The target was a plasmid stabilization protein from Hyphomicrobiales, possibly a single domain of it.

Target sequence: MRVELAAKAESDLRDIALFIAADNPARAMSFYEELETACLELARFPERFQVIHSSDGAEIRRRVYGKYVILYRFFKIRIVVLRVVRGSINLDALFDGSDSEI

Starting nanobody binder, numbered sequentially along the chain like the target: QVQLVESGGGLVQAGGSLRLSCAASGSIVSINDVGWYRQAPGKQRELVAAIYSDGDTYYADSVKGRFTISRDNAKNTVYLQMNSLKPGDTAVYYCNLAEIRGRNAEHYWGQGTQVTVSS

Predicted starting complex, target first:
């Protein structure tokens, strides 16, 4: 079972680290590593996290990690991390028919 | 190589209890995350419970409060205590060990043990 990060998810991780680094550079680095690890851990029993969106057999699941949520797709032996965003972000807007935001 | 052997399945009346065991053997390196899956005839395999190396646990909603997963590290064995069994719990139960390998997890499966709950 393999975890891949989409380009937007990789950018999200960098943006989160940059945001934290403004006030705490050491914490920015450690938290980036925590989030990356949390993404990779999805290879272990990925069905345990809640489905938040389902469209024509495509399921998107959510793992909460602190103030953030990891959005991913799981199909067969592949896990694709789509986004890593603040939990306060309007997740419904991500699914308003724009695939580019996923 | 890792080998998993399930045991403890059988026939039980509704309301009864069973304790499944998953004994791991062979060359195991690292994190021991173990899940129990079940598959009823004509249905997809589903994750029922999991226990992680840090002791954290997961339960599917259908079994919460009735099933308990636990580990005995000295025996390299994971247990699934199943209480208040219902006919709907009838399935083949499989244990799965997940071993992290970089960006991948290697999954090892047991052969399964049949649980049959009669009304």
């Amino acid at each position: 079972m393999r975890v891949e990060l989409a380009a937007k998810a990789e950018s999200d991780l960098r943006d989160i680290a940059l945001f934290i680094a403004a006030d705490n550079p050491a914490r920015a680095m450690s938290f980036y590593e925590e989030l990356e690890t949390a993404c990779l851990e999805l290879a272990r029993f990925p069905e345990r996290f809640q489905v938040i969106h389902s469209s024509d057999g495509a399921e998107i699941r959510r793992r909460v990690y602190g103030k953030y949520v990891i959005l991913y797709r799981f199909f067969k032996i592949r896990i694709v991390v789509l986004r890593v965003v603040r939990g306060s972000i309007n997740l419904d807007a991500l699914f308003d028919g724009s695939d580019s935001e996923i | 190589q890792v080998q998993l052997v399930e045991s403890g399945g059988g026939l039980v009346q509704a309301g009864g209890s069973l304790r499944l065991s998953c004994a791991a053997s062979g060359s195991i390196v690292s994190i021991n995350d173990v899940g129990w899956y079940r598959q009823a005839p004509g249905k997809q395999r589903e994750l029922v419970a999991a226990i992680y190396s840090d002791g954290d646990t997961y339960y599917a909603d259908s079994v919460k409060g009735r099933f308990t997963i636990s580990r005995d590290n000295a025996k390299n064995t994971v247990y699934l205590q199943m209480n208040s069994l219902k006919p709907g719990d009838t399935a083949v139960y499989y244990c799965n060990l997940a071993e992290i390998r970089g960006r991948n997890a290697e999954h090892y499966w047991g052969q399964g043990t049949q649980v049959t709950v009669s009304s």

All structures and binding effects described here were predicted from modelled interfaces, and none was measured.

The first round changed binder Ala50 to Met in CDR2, and Arg103 to Gln and Asn104 to Glu in CDR3. The starting design, which served as the reference, could not be placed reliably on the target, so the old residues had no known contacts. The variant's predicted grip was looser than before. Its position was also uncertain, leaving no structural explanation.

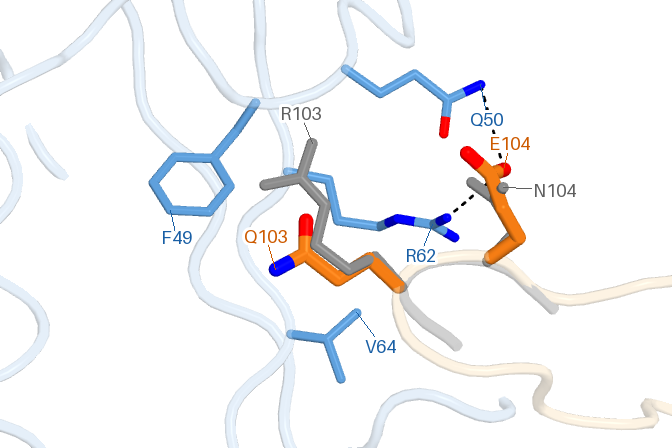
Arg103 to Gln and Asn104 to Glu near target Phe49, Gln50, Arg62 and Val64, with the old binder laid onto the new pose; old side chains are gray, new ones orange and target residues blue. In every panel, a dashed line is a polar contact in that particular model; the text follows the consensus of the predictions, so the two can differ.

The second round changed Val34 to Ile in CDR1, where no partner had been established. The variant was predicted to bind about as strongly as the reference, which was retained. One extra methylene did nothing to settle the binding mode.

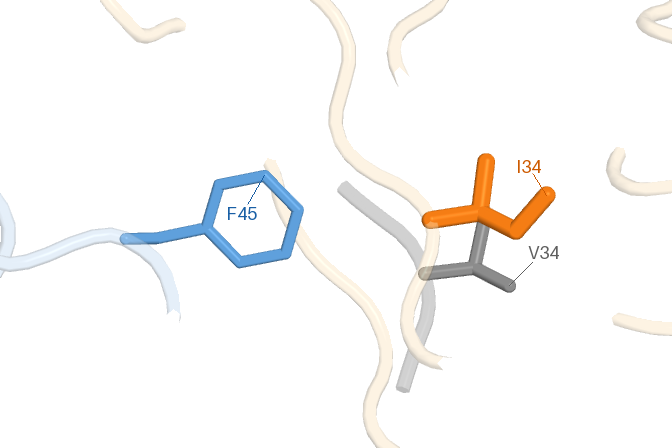
Val34 to Ile, shown with target Phe45.

The third round paired Gly35 to Pro in CDR1 with Asn96 to Leu in CDR3, again without known contacts. These changes were expected to weaken the complex. No dependable pose emerged, so the restriction proline places on a backbone was only one possible cause.

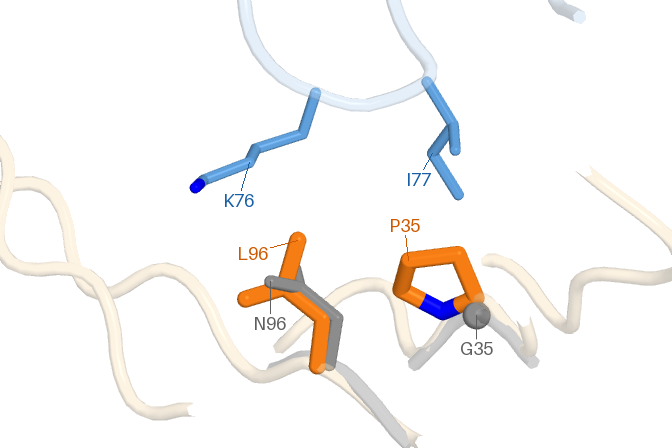
Asn96 to Leu and Gly35 to Pro near target Lys76 and Ile77, with the old binder laid onto the new pose.

In the fourth round, Asp33 to Tyr in CDR1 accompanied Ala105 to Lys in CDR3; neither old residue had an assignable partner. Following these changes, the modelled complex was less stable. Both added bulk and made the binder more positive, but the geometry was too uncertain to interpret.

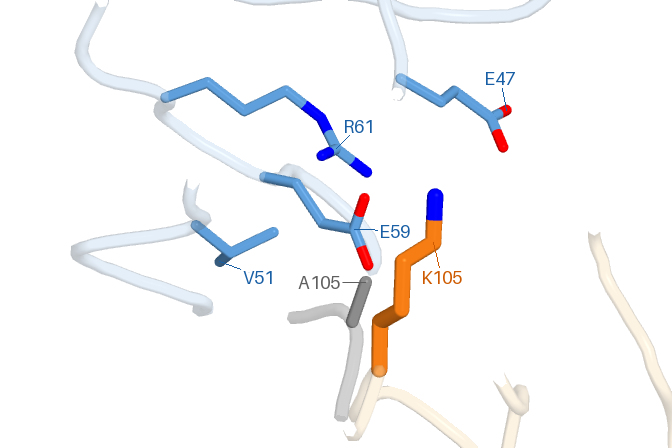
Ala105 to Lys near target Glu47, Val51, Glu59 and Arg61, with the old binder laid onto the new pose.

The fifth round changed Tyr58 to Asn in CDR2 and Arg103 to Met, whose contacts were likewise undefined. The variant underperformed the reference in predicted binding. It had given up an aromatic ring and a positive charge, and still lacked a settled position.

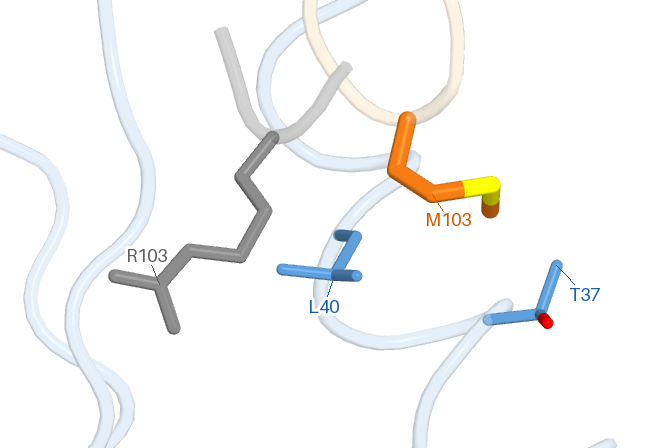
Arg103 to Met near target Thr37 and Leu40, with the old binder laid onto the new pose.

The sixth round combined Asp33 to Val with Ile100 to Leu in CDR3, neither at a known contact. Once these were introduced, the predicted interaction weakened. No trustworthy interface was available to show why.

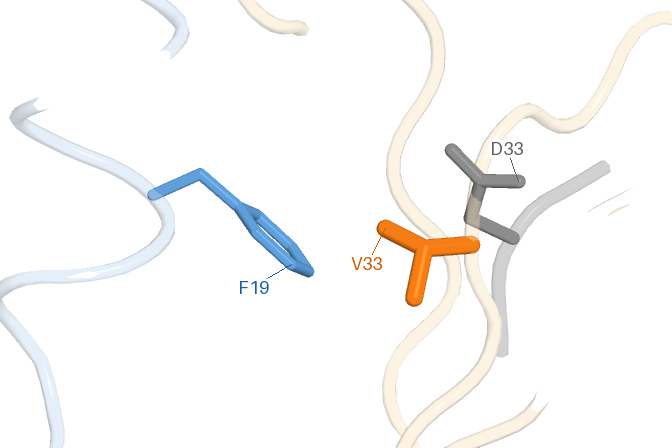
Asp33 to Val near target Phe19, with the old binder laid onto the new pose.

The seventh round changed Tyr58 to Arg and, in CDR3, His107 to Leu, with the old residues' partners still unknown. The computed hold on the target was looser than before. The pose remained unresolved, and the starting design stayed the reference.

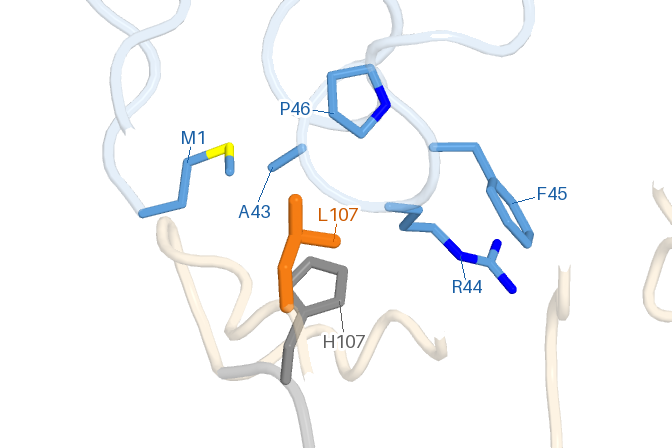
His107 to Leu, shown with target Met1, Ala43, Arg44, Phe45 and Pro46.

The eighth round changed Tyr52 to Phe in CDR2 and Ile100 to Val, neither of which had defined contacts. The variant was predicted to bind far more strongly and became the reference. A credible pose now appeared, with binder Phe52 against target Arg44, Phe45 and Arg48, and binder Val100 against target Arg44. A phenyl ring can lie against both another ring and the flat faces of arginine side chains, which plausibly suited this loop and the adjoining helix. The contributions of the two changes could not be separated.

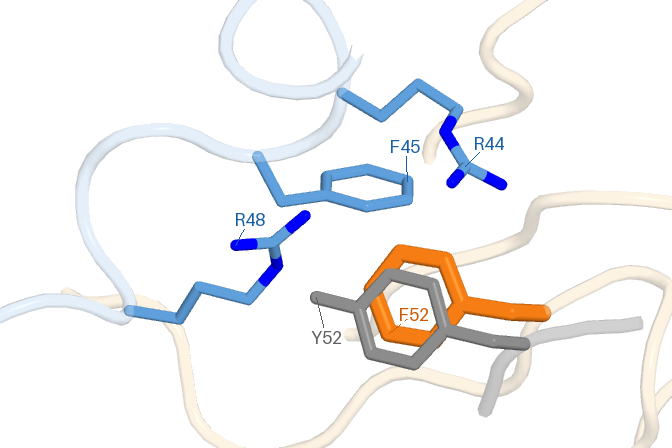
Tyr52 to Phe, shown with target Arg44, Phe45 and Arg48.

The ninth round made the changes Val34 to Met and Phe52 to Tyr. Val34 had only grazed target Phe45, while Phe52 had rested on target Arg44, Phe45 and Arg48. The pair was expected to weaken the complex and was not kept. Met34 remained marginal, and Tyr52 preserved the packing while adding a hydrogen bond to target Arg48. Elsewhere, binder Asp33 shifted its packing from target Arg44 to Phe45, and binder Arg103 lost its backbone hydrogen bond with target Val3. That loss, or the cost of shedding water from the hydroxyl, may have outweighed the new bond, although Met34 could also have been responsible.

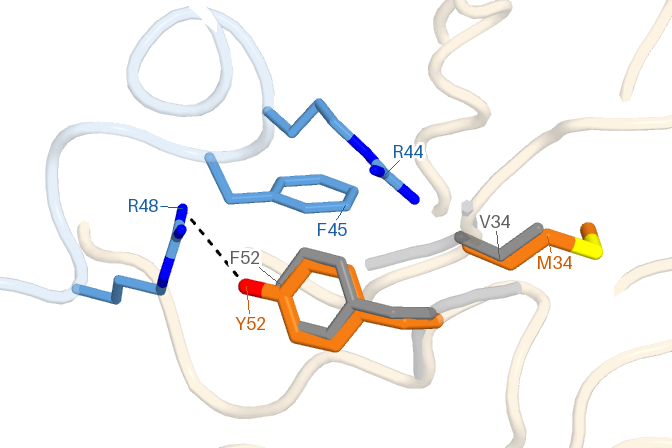
Phe52 to Tyr and Val34 to Met, shown with target Arg44, Phe45 and Arg48.

The tenth round changed only His107 to Arg. The histidine had touched target Met1 and Phe45 and formed a hydrogen bond to the backbone of target Ala43. Following the change, the modelled complex was about equally stable, and the reference stood. Arg107 kept only the Phe45 contact, while binder Ser53 gained a hydrogen bond to target Arg44 and binder Asp33 again moved its packing from Arg44 to Phe45. Gains and losses seemed to cancel.

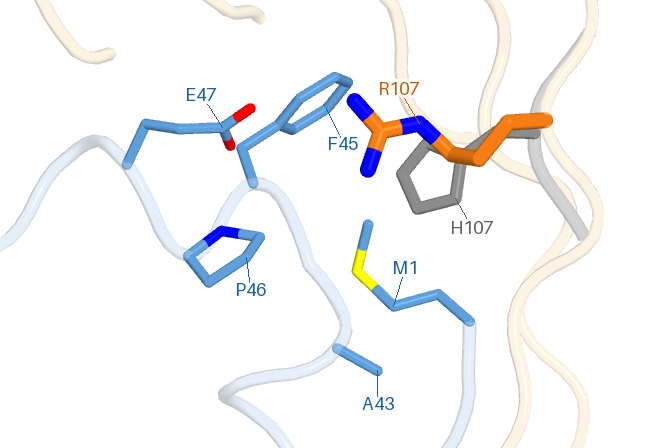
His107 to Arg, shown with target Met1, Ala43, Phe45, Pro46 and Glu47.

The eleventh round combined Val34 to Met, Phe52 to Tyr and, in CDR3, Glu106 to Tyr. Val34 had lain at the edge of target Phe45, Phe52 against target Arg44, Phe45 and Arg48, and Glu106 had no persistent partner. In predicted binding, the variant fell far below the reference, and it could no longer be placed reliably. Since the first two changes had left the pose intact in the ninth round, Glu106 to Tyr appeared to cause the further damage in this background, perhaps through loop shape or overall charge.

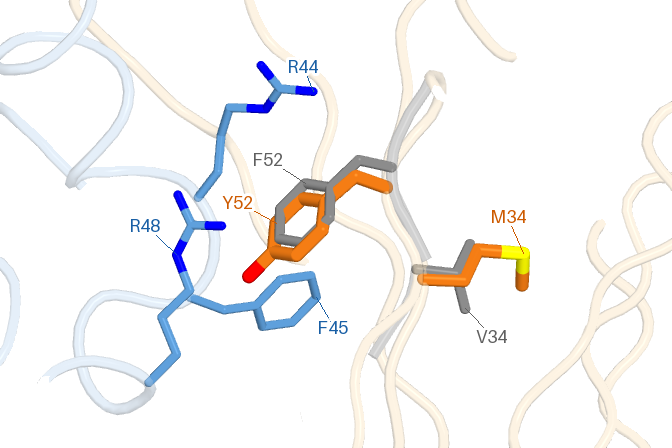
Phe52 to Tyr and Val34 to Met, shown with target Arg44, Phe45 and Arg48.

The twelfth round made three CDR3 changes: Arg101 to Ser, Asn104 to Tyr and His107 to Arg. Arg101 had no regular partner, Asn104 had leaned on target Arg2, and His107 had engaged target Met1, Phe45 and the Ala43 backbone. Once these were introduced, the predicted interaction strengthened, and the variant became the reference.

Ser101 remained free, Tyr104 lay on target Arg2, and Arg107 touched target Met1 and Phe45. Binder Arg103 gained a hydrogen bond to the backbone of target Val3, and binder Ser53 gained one to target Arg44. Binder Asp33 transferred its packing from target Arg44 to Phe45, which binder Asn96 ceased to touch. Because His107 to Arg alone had been neutral, the gain probably required at least one of the other changes. A broader surface against Arg2 and less positive charge near an arginine-rich site were both plausible contributions.

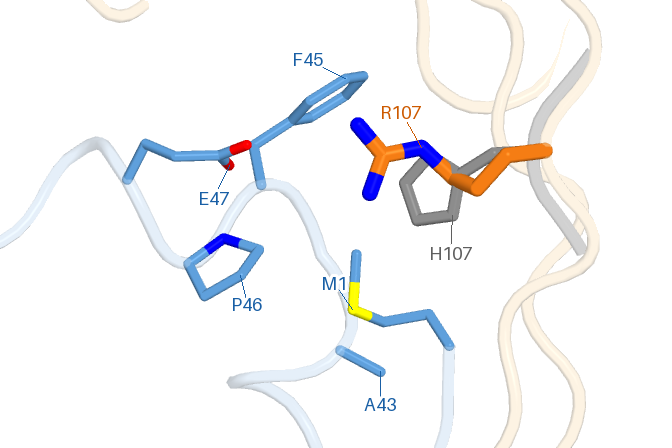
His107 to Arg, shown with target Met1, Ala43, Phe45, Pro46 and Glu47.

The thirteenth round changed Ala50 to Gly, removing a methyl group that had pressed against target Phe45. The predicted grip was tighter than before, and this variant became the reference. Gly50 scarcely reached Phe45, and binder Tyr37, Ala98 and Arg107 also stopped packing on it. These losses did not explain the improvement, although the extra room may have let the surfaces settle differently.

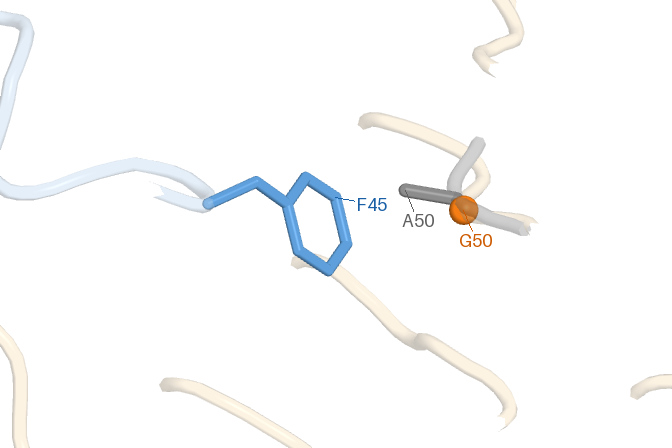
Ala50 to Gly, shown with target Phe45.

The fourteenth round changed Arg103 to His. The arginine had packed against target Val3 and Leu40 and bonded to the Val3 backbone through both its own backbone and its side chain. The variant was predicted to bind far less strongly and was set aside. His103 kept only the Leu40 contact, and binder Ala105 lost its packing on target Ala43. The shorter ring probably could not reproduce arginine's reach and hydrogen bonding, loosening CDR3 from the target's first strand.

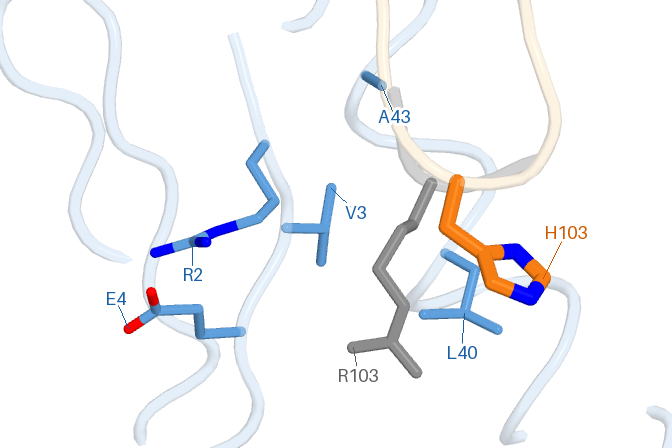
Arg103 to His, shown with target Arg2, Val3, Glu4, Leu40 and Ala43.

The fifteenth round brought together Asp33 to Ser, Gly35 to Arg and Arg103 to Ser. Asp33 had formed a salt bridge with target Arg44 and touched target Phe45, Gly35 had brushed Phe45, and Arg103 had held target Val3 and Leu40. The set was expected to weaken the complex greatly and was not kept. No reliable pose survived. Removal of the salt bridge, crowding near Phe45 and loss of the long side chain at 103 could each have contributed.

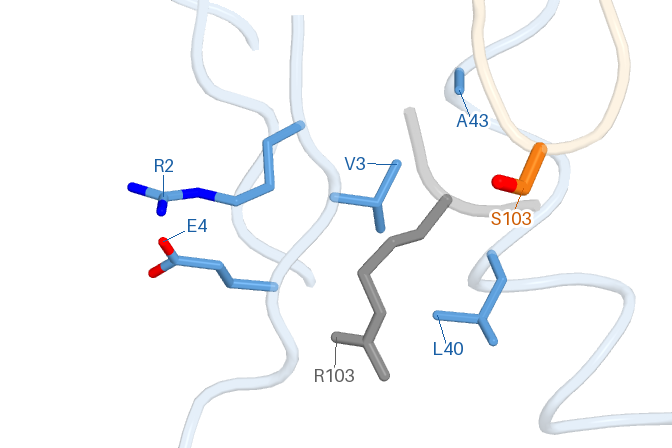
Arg103 to Ser near target Arg2, Val3, Glu4, Leu40 and Ala43, with the variant laid onto the earlier design's pose.

The sixteenth round changed Gly35 to Asn, Tyr104 to Gly and Arg107 to Lys. Gly35 had bordered target Phe45, Tyr104 had covered target Arg2, and Arg107 by then touched target Met1 and formed a salt bridge with target Glu47. Following these changes, the modelled complex was far less stable, and the reference was retained. The binding mode became uncertain. Lysine preserved the charge, but glycine removed a ring and freed the loop, while asparagine may have crowded Phe45; no single cause was isolated.

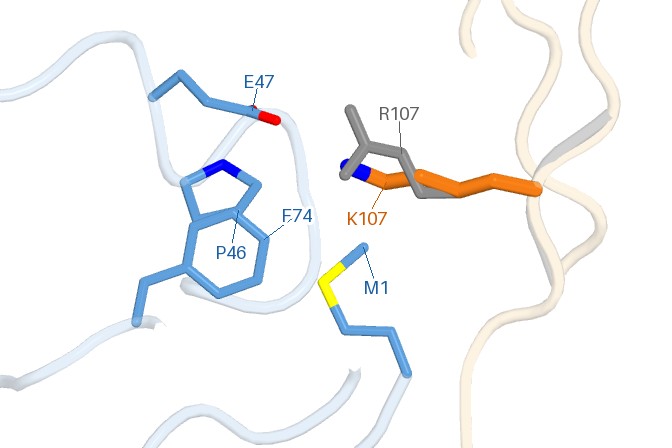
Arg107 to Lys near target Met1, Pro46, Glu47 and Phe74, with the variant laid onto the earlier design's pose.

The seventeenth round changed Arg103 to Tyr, at the residue that had bonded to target Val3 and packed on target Val3 and Leu40. The variant underperformed the reference in predicted binding and was dropped. Like histidine, tyrosine retained only the Leu40 contact, although the penalty was smaller. Both results suggested that a ring could supply some packing here but could not maintain the bonds to the strand.

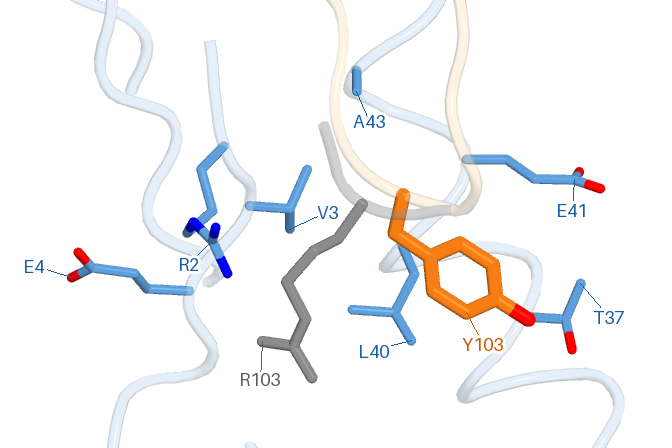
Arg103 to Tyr, shown with target Arg2, Val3, Glu4, Thr37, Leu40, Glu41 and Ala43.

The eighteenth round combined Phe52 to Glu, Ser53 to Ile and Tyr104 to Phe. Phe52 had contacted target Arg44, Phe45 and Arg48, Ser53 had hydrogen-bonded to target Arg44, and Tyr104 had rested on target Arg2. Once these were introduced, the predicted interaction weakened sharply, and the pose became unreliable. Glutamate complemented the nearby arginines in charge but offered no ring for Phe45, and isoleucine could not make serine's bond. Either might have mattered, as might the hydroxyl lost at 104.

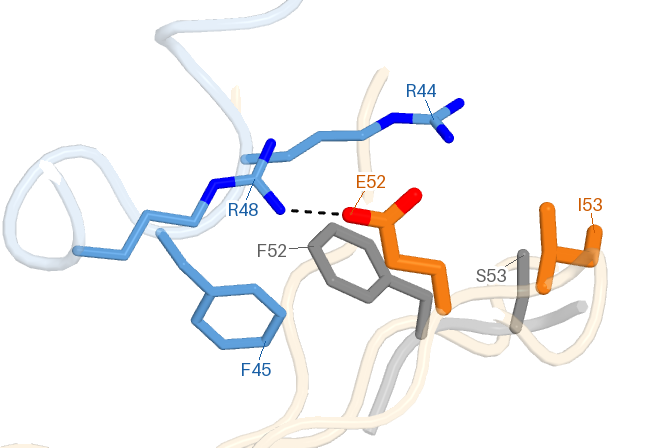
Phe52 to Glu and Ser53 to Ile, shown with target Arg44, Phe45 and Arg48.

The best design was therefore that of the thirteenth round, carrying Ala50 to Gly, Tyr52 to Phe, Ile100 to Val, Arg101 to Ser, Asn104 to Tyr and His107 to Arg. It was predicted to bind far better than the starting design, with moderate confidence in the interface.

Final binder sequence: QVQLVESGGGLVQAGGSLRLSCAASGSIVSINDVGWYRQAPGKQRELVAGIFSDGDTYYADSVKGRFTISRDNAKNTVYLQMNSLKPGDTAVYYCNLAEVSGRYAERYWGQGTQVTVSS

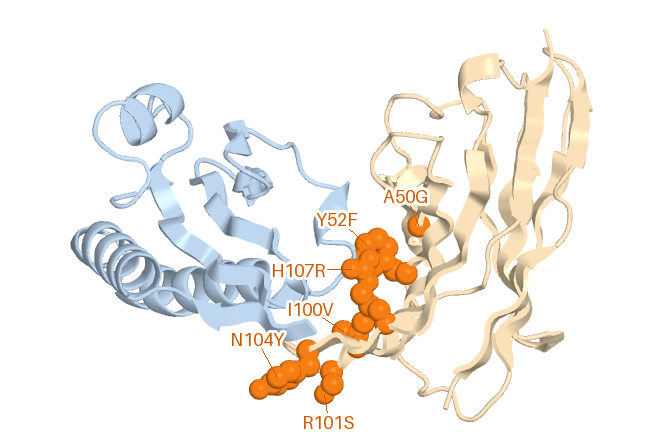
The whole final complex, with the target in pale blue, the binder in pale orange and the side chains that differ from the start as orange spheres.

The predictions favored a binder that engaged two neighboring parts of the target. At target Arg44, Phe45 and Arg48, they favored an aromatic ring at binder position 52, phenylalanine in the best design, with little bulk at position 50. Around target Arg44, that design placed an acid at 33, a small hydrogen-bonding serine at 53 and a compact valine at 100. Binder Tyr58 and framework Leu47 added packing on target Arg48, and framework Tyr37 hydrogen-bonded to target Glu47, though these supporting roles were not tested individually.

Along the target's first strand, the predictions favored CDR3 backbone bonds from binder Ala105 to target Met1 and from binder Arg103 to target Val3. Arginine at 103, with its length and hydrogen-bond donors, was the best-supported side-chain requirement. Tyrosine at 104 against target Arg2 and arginine at 107 beside target Glu47 belonged to a favorable combination. The predictions argued against rings at 103 and, less certainly because other changes accompanied them, against enlarging Gly35, replacing Asp33 or Phe52, and putting tyrosine at 106.